Engineer: The target is a bacterial protein containing a transcriptional coactivator p15 (PC4) C-terminal domain. Its sequence is: MDSFKRNATEEVRATLRTYRGRQYMDLRIYYLDDAGEYKPTKKGINLSVELLGELTRVVGNLAKAVEAEQAAAAAGPAAEGGGPPAAK

The 83-residue minibinder we are mutating starts as: SRERRRLERRVRRLYRRFRREVDREAARAGPRAERIAAEAHELSDVIFREQFKQGPEEAIGALEFLKDMFPDIFERLAEAERQ

Predicted structure:
Amino acid sequence: MDSFKRNATEEVRATLRTYRGRQYMDLRIYYLDDAGEYKPTKKGINLSVELLGELTRVVGNLAKAVEAEQAAAAAGPAAEGGGPPAAK
Amino acid sequence: SRERRRLERRVRRLYRRFRREVDREAARAGPRAERIAAEAHELSDVIFREQFKQGPEEAIGALEFLKDMFPDIFERLAEAERQ
Repeated sequence: MDSFKRNATEEVRATLRTYRGRQYMDLRIYYLDDAGEYKPTKKGINLSVELLGELTRVVGNLAKAVEAEQAAAAAGPAAEGGGPPAAK
Repeated sequence: SRERRRLERRVRRLYRRFRREVDREAARAGPRAERIAAEAHELSDVIFREQFKQGPEEAIGALEFLKDMFPDIFERLAEAERQ
């Protein structure tokens, strides 16, 4: 499990779950209740890990597009050797 | 059922509104944010479609999650655009 705080009462948790022999990635907002325990909310996604390869490719392409745009901005329009590629 | 199909149409309408809101926020953040938002739409479309296969309630939960996460993304993109 990995997590990060959104604010004083909310936390985003990434967990792996196994259900009937298949693995799922759950990414979900947890809310801190009055007892001091984090409870899951209905705000989240649940994806089979079979899709993770495709999602990793799409996220990777997005990350590369962001890096290219940031590098072009830092270096100025001409320093990247022509035009940067379109974000897609 | 008729009630389920009606709920499904409403959820699709909510997703289209979400996409428009993302585009508006990206436009305010600048041209680089707009190009990145186009890539992010491909990702959110995949997520929404897969959650919608599980049911309209799962799609609503996923949409609400995305709505909570996207404002931080565009704030960061706006900072990068300003240098």

What is the site like?

Analyst: It spans helices and strands, with hydrophobic side chains among charged ones. Every structure and binding change here is a computational prediction, not an observation.

Engineer: True or false: G61S with M69I would favor binding.

Analyst: False; predicted binding is about the same, so the starting design stays. Ser61 keeps the backbone hydrogen bond to target Gly44, which needs no side chain. Met69 rests against target Val12, whereas isoleucine only grazes it.

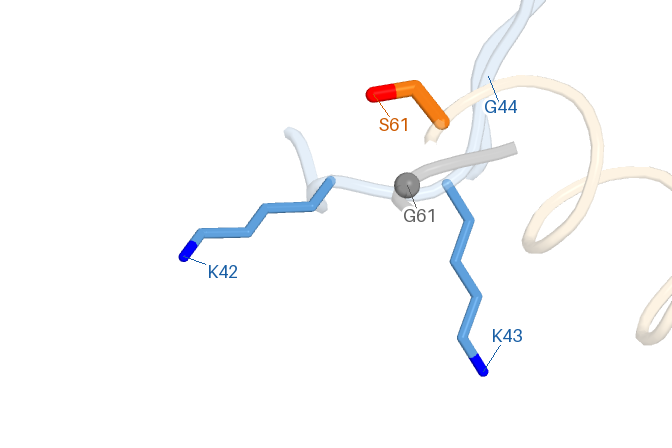
G61S near target Lys42, Lys43 and Gly44, with the old side chain gray, the new orange and target residues blue. In every panel, a dashed line is a polar contact in that particular model; the text goes by what most predictions agree on, which may be fewer bonds.

Engineer: Is the effect of R35M, E42Y, L43W and F65L on affinity positive, negative or null?

Analyst: Strongly negative in the prediction, so they are dropped. They alter a salt bridge to target Glu69 and hydrophobic contacts with both helix and strands. With no reliable pose, the cause is unclear.

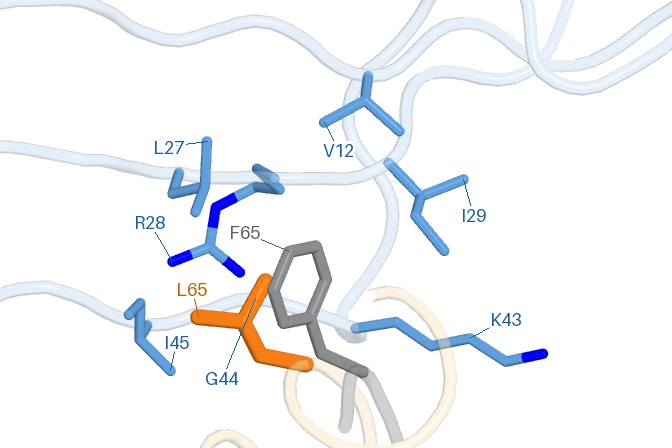
F65L, overlaid on the earlier pose, near target Val12, Leu27 and Ile29.

Engineer: Does the Q51W, Q83W variant hold on as well as before?

Analyst: No, it is predicted to hold far less well and is discarded. Gln51 touches target Ile45 and hydrogen-bonds to the Asn46 backbone, while binder Gln83 has no lasting contact. That suggests Q51W, though the variant's placement is uncertain.

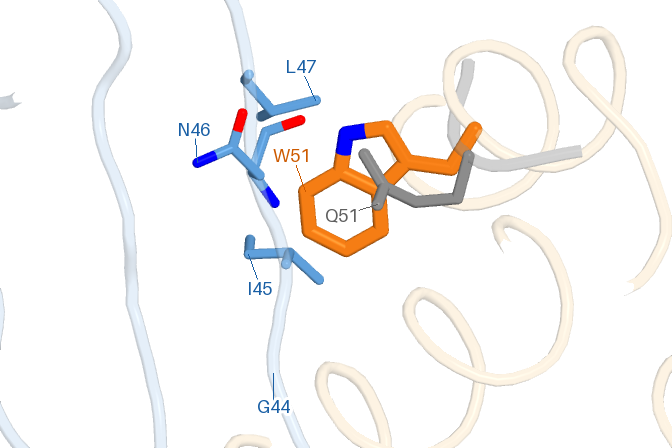
Q51W, overlaid on the earlier pose, near target Ile45 and Asn46.

Engineer: Following R32F and R35M, how does the binder compare?

Analyst: Its modelled binding is far worse, so neither stays. Both arginines form salt bridges with target Glu69, which uncharged replacements cannot do. That is a plausible cause, without a dependable pose to support it.

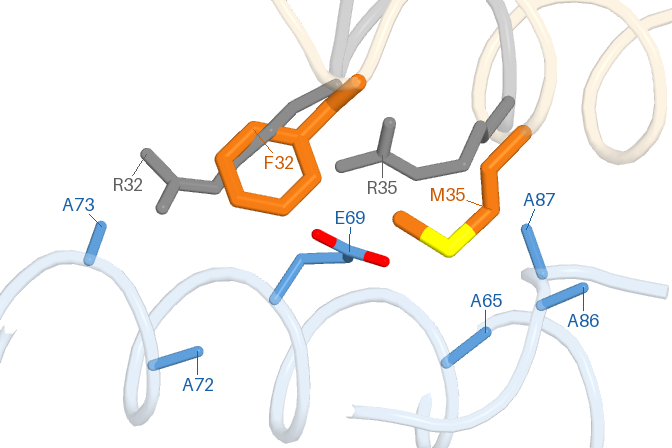
R32F and R35M, overlaid on the earlier pose, near target Ala65 and Glu69.

Engineer: Is binding preserved with E50L and G61N?

Analyst: Preserved and improved, by prediction, making this the best design so far. Glu50 meets target Leu51; leucine also reaches Leu47 and probably suits that oily patch better. Asn61 keeps the backbone bond and adds contact with target Lys42. Either could be responsible.

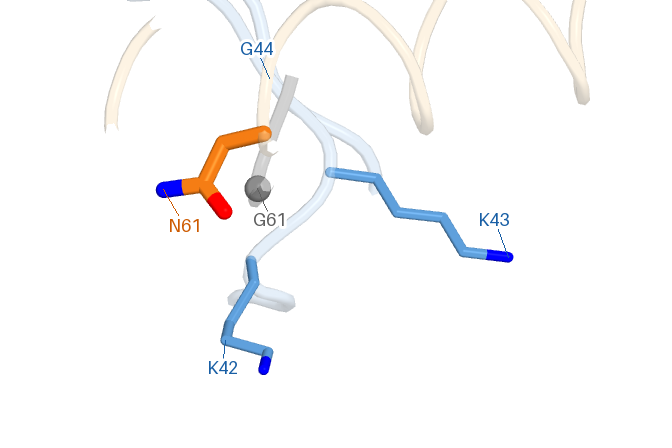
G61N beside target Lys42, Lys43 and Gly44.

Engineer: Suppose someone swaps in L43W and Q51H. Is that an upgrade?

Analyst: No, a large predicted downgrade, and it is rejected. No clear pose emerges. Tryptophan may be too bulky where Leu43 meets target Val58 and Val59, and histidine may not reproduce Gln51's hydrogen bond.

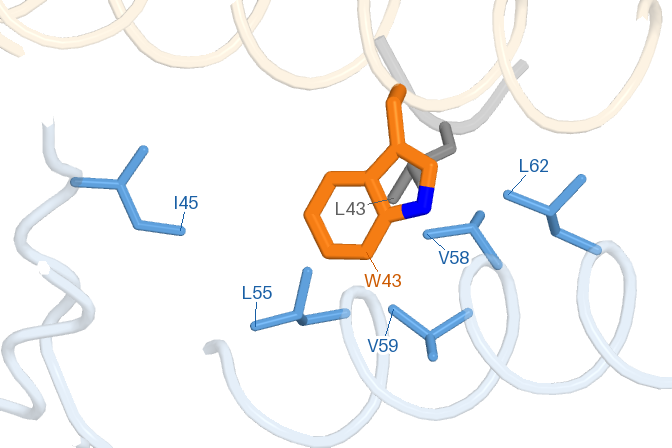
L43W, overlaid on the earlier pose, near target Val58, Val59 and Leu62.

Engineer: True or false: I36V with D45R would favor binding.

Analyst: True, as computed, and both carry forward. Valine touches target Ala65, Val66 and Glu69 just as isoleucine does, and position 45 makes no lasting contact either way. Binder Glu42 even loses its salt bridge to target Arg57, so the contacts don't explain the gain.

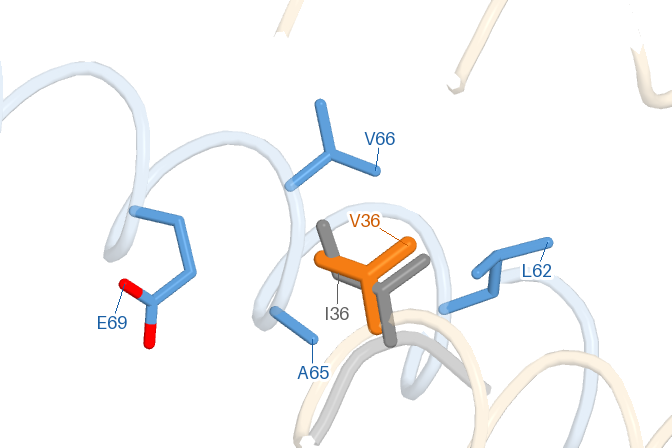
I36V beside target Ala65, Val66 and Glu69.

Engineer: Is the effect of E39A and D68A positive, negative or null?

Analyst: Roughly null for predicted affinity, so they aren't adopted. Ala39 keeps target Leu62 but loses Asn61 and Ala65 there. Ala68 gives up the salt bridge to target Lys43 but retains its backbone bond to Arg6. Those acidic side chains may contribute little overall.

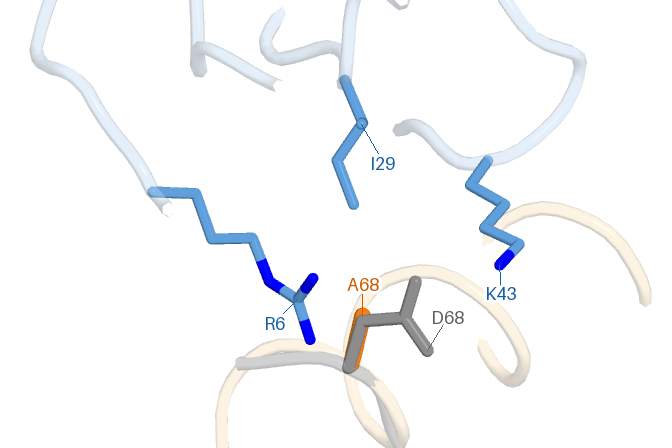
D68A beside target Arg6, Ile29 and Lys43.

Engineer: Does a variant with L50W, N61K, F65D and I73W hold on as well?

Analyst: No, its expected hold is far weaker, and it is set aside. Binder Phe65 nestles against target Val12, Leu27 and Ile29, where a charge would probably be costly. Still, the pose is unresolved and any of the four could matter.

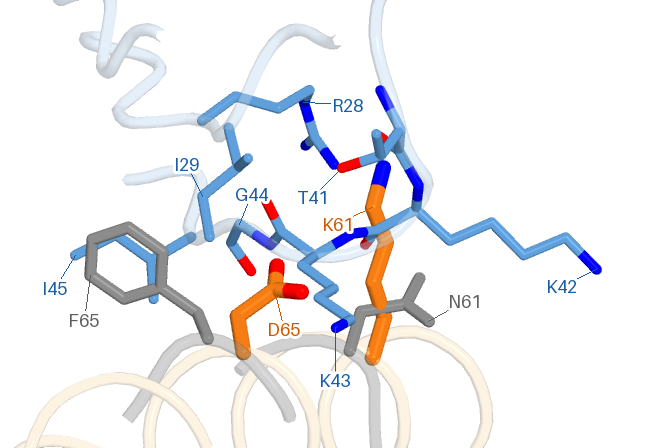
F65D and N61K, overlaid on the earlier pose, near target Ile29, Lys42 and Lys43.

Engineer: How does R35Y, L43F, Q51K and D68E compare with the best design so far?

Analyst: It is predicted to bind far worse and isn't kept. All four original residues touch the target, and the new contacts can't be trusted. An aromatic at binder position 43 and the loss of Gln51 are recurring suspects.

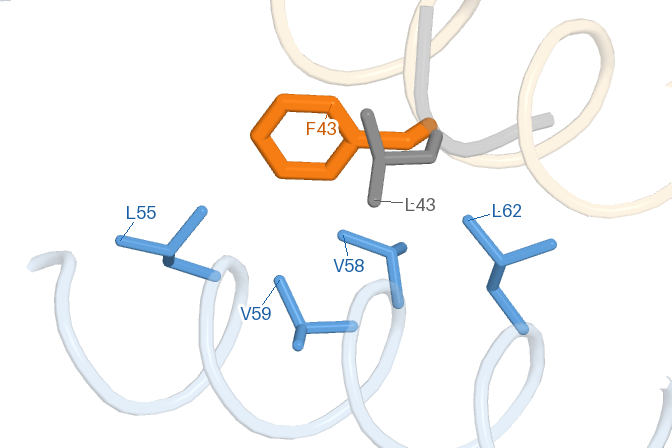
L43F, overlaid on the earlier pose, near target Val58, Val59 and Leu62.

Engineer: Is binding preserved with L50W and Q51W?

Analyst: No, predicted binding falls sharply, so both go. Adjacent tryptophans may crowd target Ile45, Leu47 and Leu51, where the smaller residues fit, but no credible pose shows this.

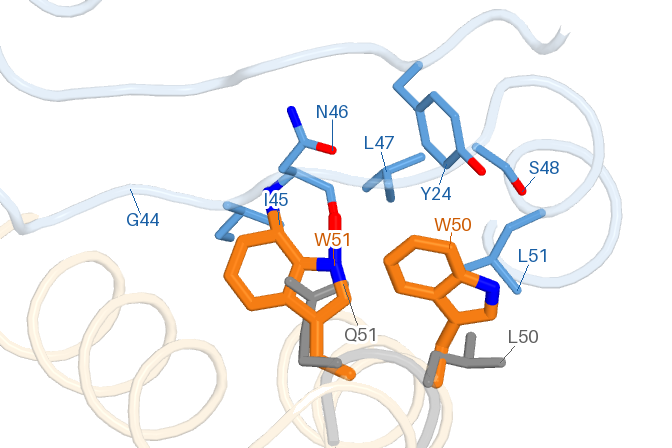
L50W and Q51W with target Ile45, Asn46, Leu47 and Leu51.

Engineer: Would swapping in L43M and E64L be an upgrade?

Analyst: Yes, a predicted upgrade, and both are kept. Met43 retains target Val58 and Val59 and adds Leu62; its flexible chain may fit where rings don't. Leu64 keeps target Lys43 and adds Lys42, perhaps along their hydrocarbon stems. Binder Arg32 also gains a salt bridge to target Glu80. Neither mutation can take sole credit.

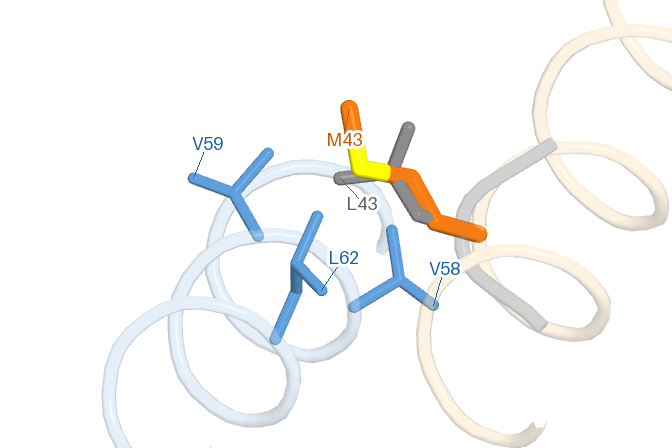
L43M beside target Val58, Val59 and Leu62.

Engineer: True or false: F18L, A38P, E39A and E42D would favor binding.

Analyst: True in the prediction, giving a new best design so far. Positions 18 and 38 make no stable contact, 42 only brushes the target before and after, and Ala39 keeps just target Leu62. Binder Arg35 trades target Ala65 for a salt bridge with Glu69, which might help, but the cause is unclear.

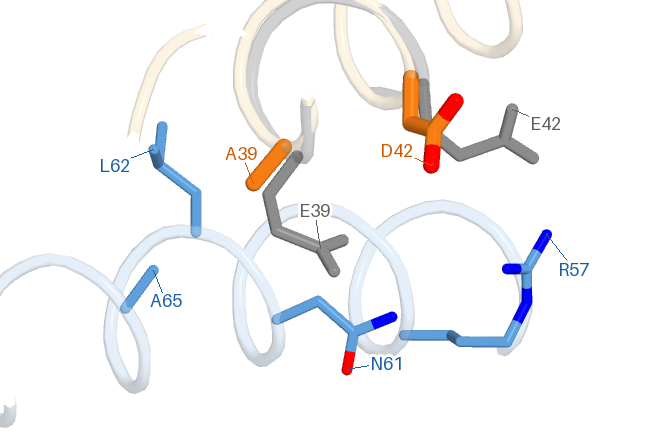
E39A and E42D near target Arg57, Asn61, Leu62 and Ala65.

Engineer: Is the effect of V36I, N61H, D72R and L77F positive, negative or null?

Analyst: Negative for computed affinity, so none is retained. D72R turns a salt bridge with target Arg6 into neighboring positive charges, a likely penalty, and binder Phe65 loses target Val12. His61 preserves the old contacts, while Ile36 and Phe77 touch more of the target helix, apparently without compensating.

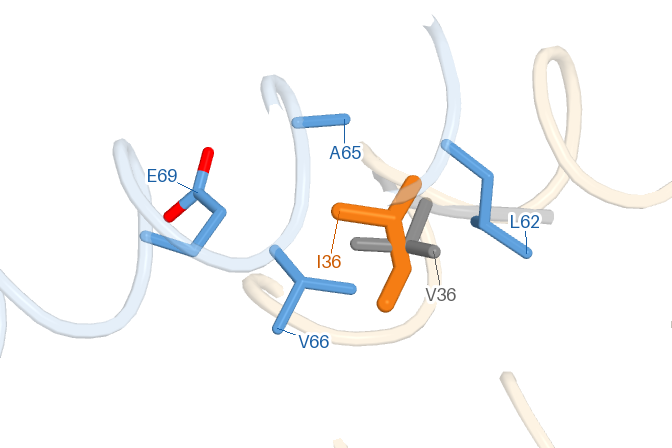
V36I beside target Ala65, Val66 and Glu69.

Engineer: Does the A33G, E58A, R76P, A80L variant hold on as well?

Analyst: Yes, and even better as modelled, so all four carry forward. Ala80 only skims target Ala73, whereas leucine lies against Gln70 and Ala73. Binder Ile73 also settles onto target Leu62. The other mutated positions have little or no contact, making A80L a plausible but unproven contributor.

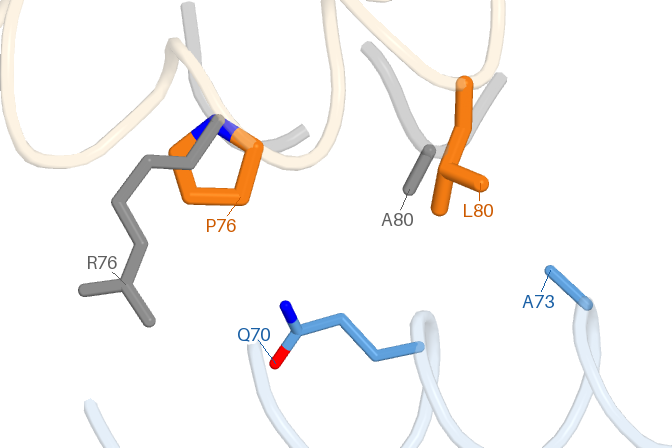
A80L and R76P near target Gln70 and Ala73.

Engineer: Following V11A, A27R, D42E and M69I, how does the binder compare?

Analyst: It is expected to bind comparably, so the previous design stands. Positions 11 and 27 remain off the interface and 42 stays marginal. Ile69 loosens methionine's contacts with target Arg6, Val12 and Ile29, and binder Arg32 loses its bridge to target Glu69, with little apparent cost.

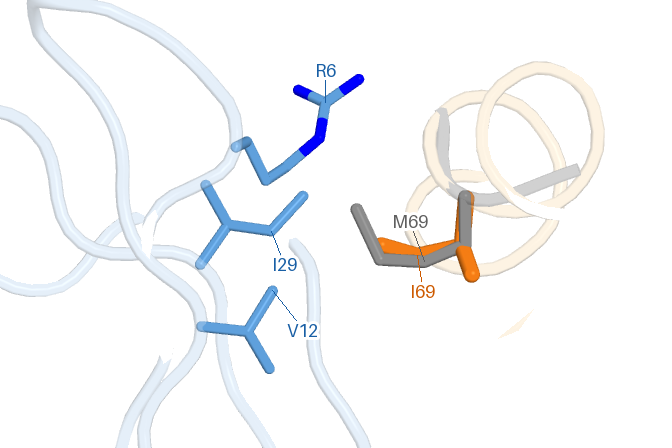
M69I beside target Arg6, Val12 and Ile29.

Engineer: Which design is best overall?

Analyst: The one completed by A33G, E58A, R76P and A80L, predicted to bind far better than the start, with a confidently modelled interface: SRERRRLERRVRRLYRRLRREVDREAARAGPRGERVAPAAHDMSRVIFRLQFKQGPEAAINALLFLKDMFPDIFEPLAELERQ

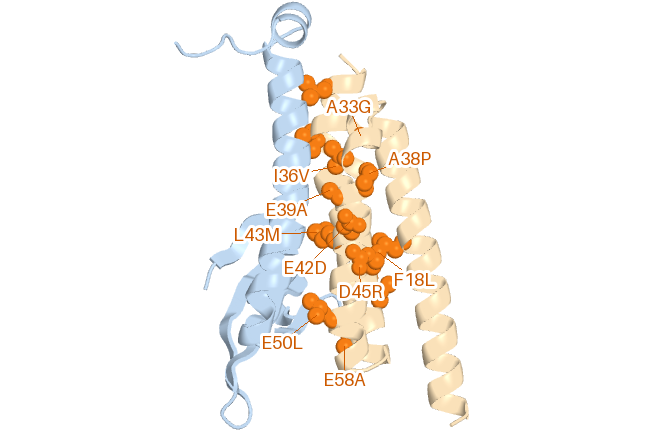
The final complex, with the target pale blue, the binder pale orange and side chains that differ from the start as orange spheres.

Engineer: What does this target want from a binder?

Analyst: The predictions favor nonaromatic hydrophobic side chains along its helical surface: binder Val36, Met43, Ile47, Leu50 and Leu80. On the strands, they favor aromatic Phe65 against target Val12, Leu27 and Ile29, polar Gln51 bonding to target Asn46, and backbone bonds from binder positions 61 and 62 to target Gly44. Binder Asn61 and Leu64 cover the neighboring target lysines.

They also favor complementary charges, with binder Arg32 and Arg35 facing target Glu69, and binder Asp72 facing target Arg6. Binder positions 39, 68 and 69 look more tolerant.

They argue against aromatics at 43, replacing Gln51, a charge at 65, removing both arginines, or a positive charge at 72. Since mutations always come in groups here, each of those lessons is an inference.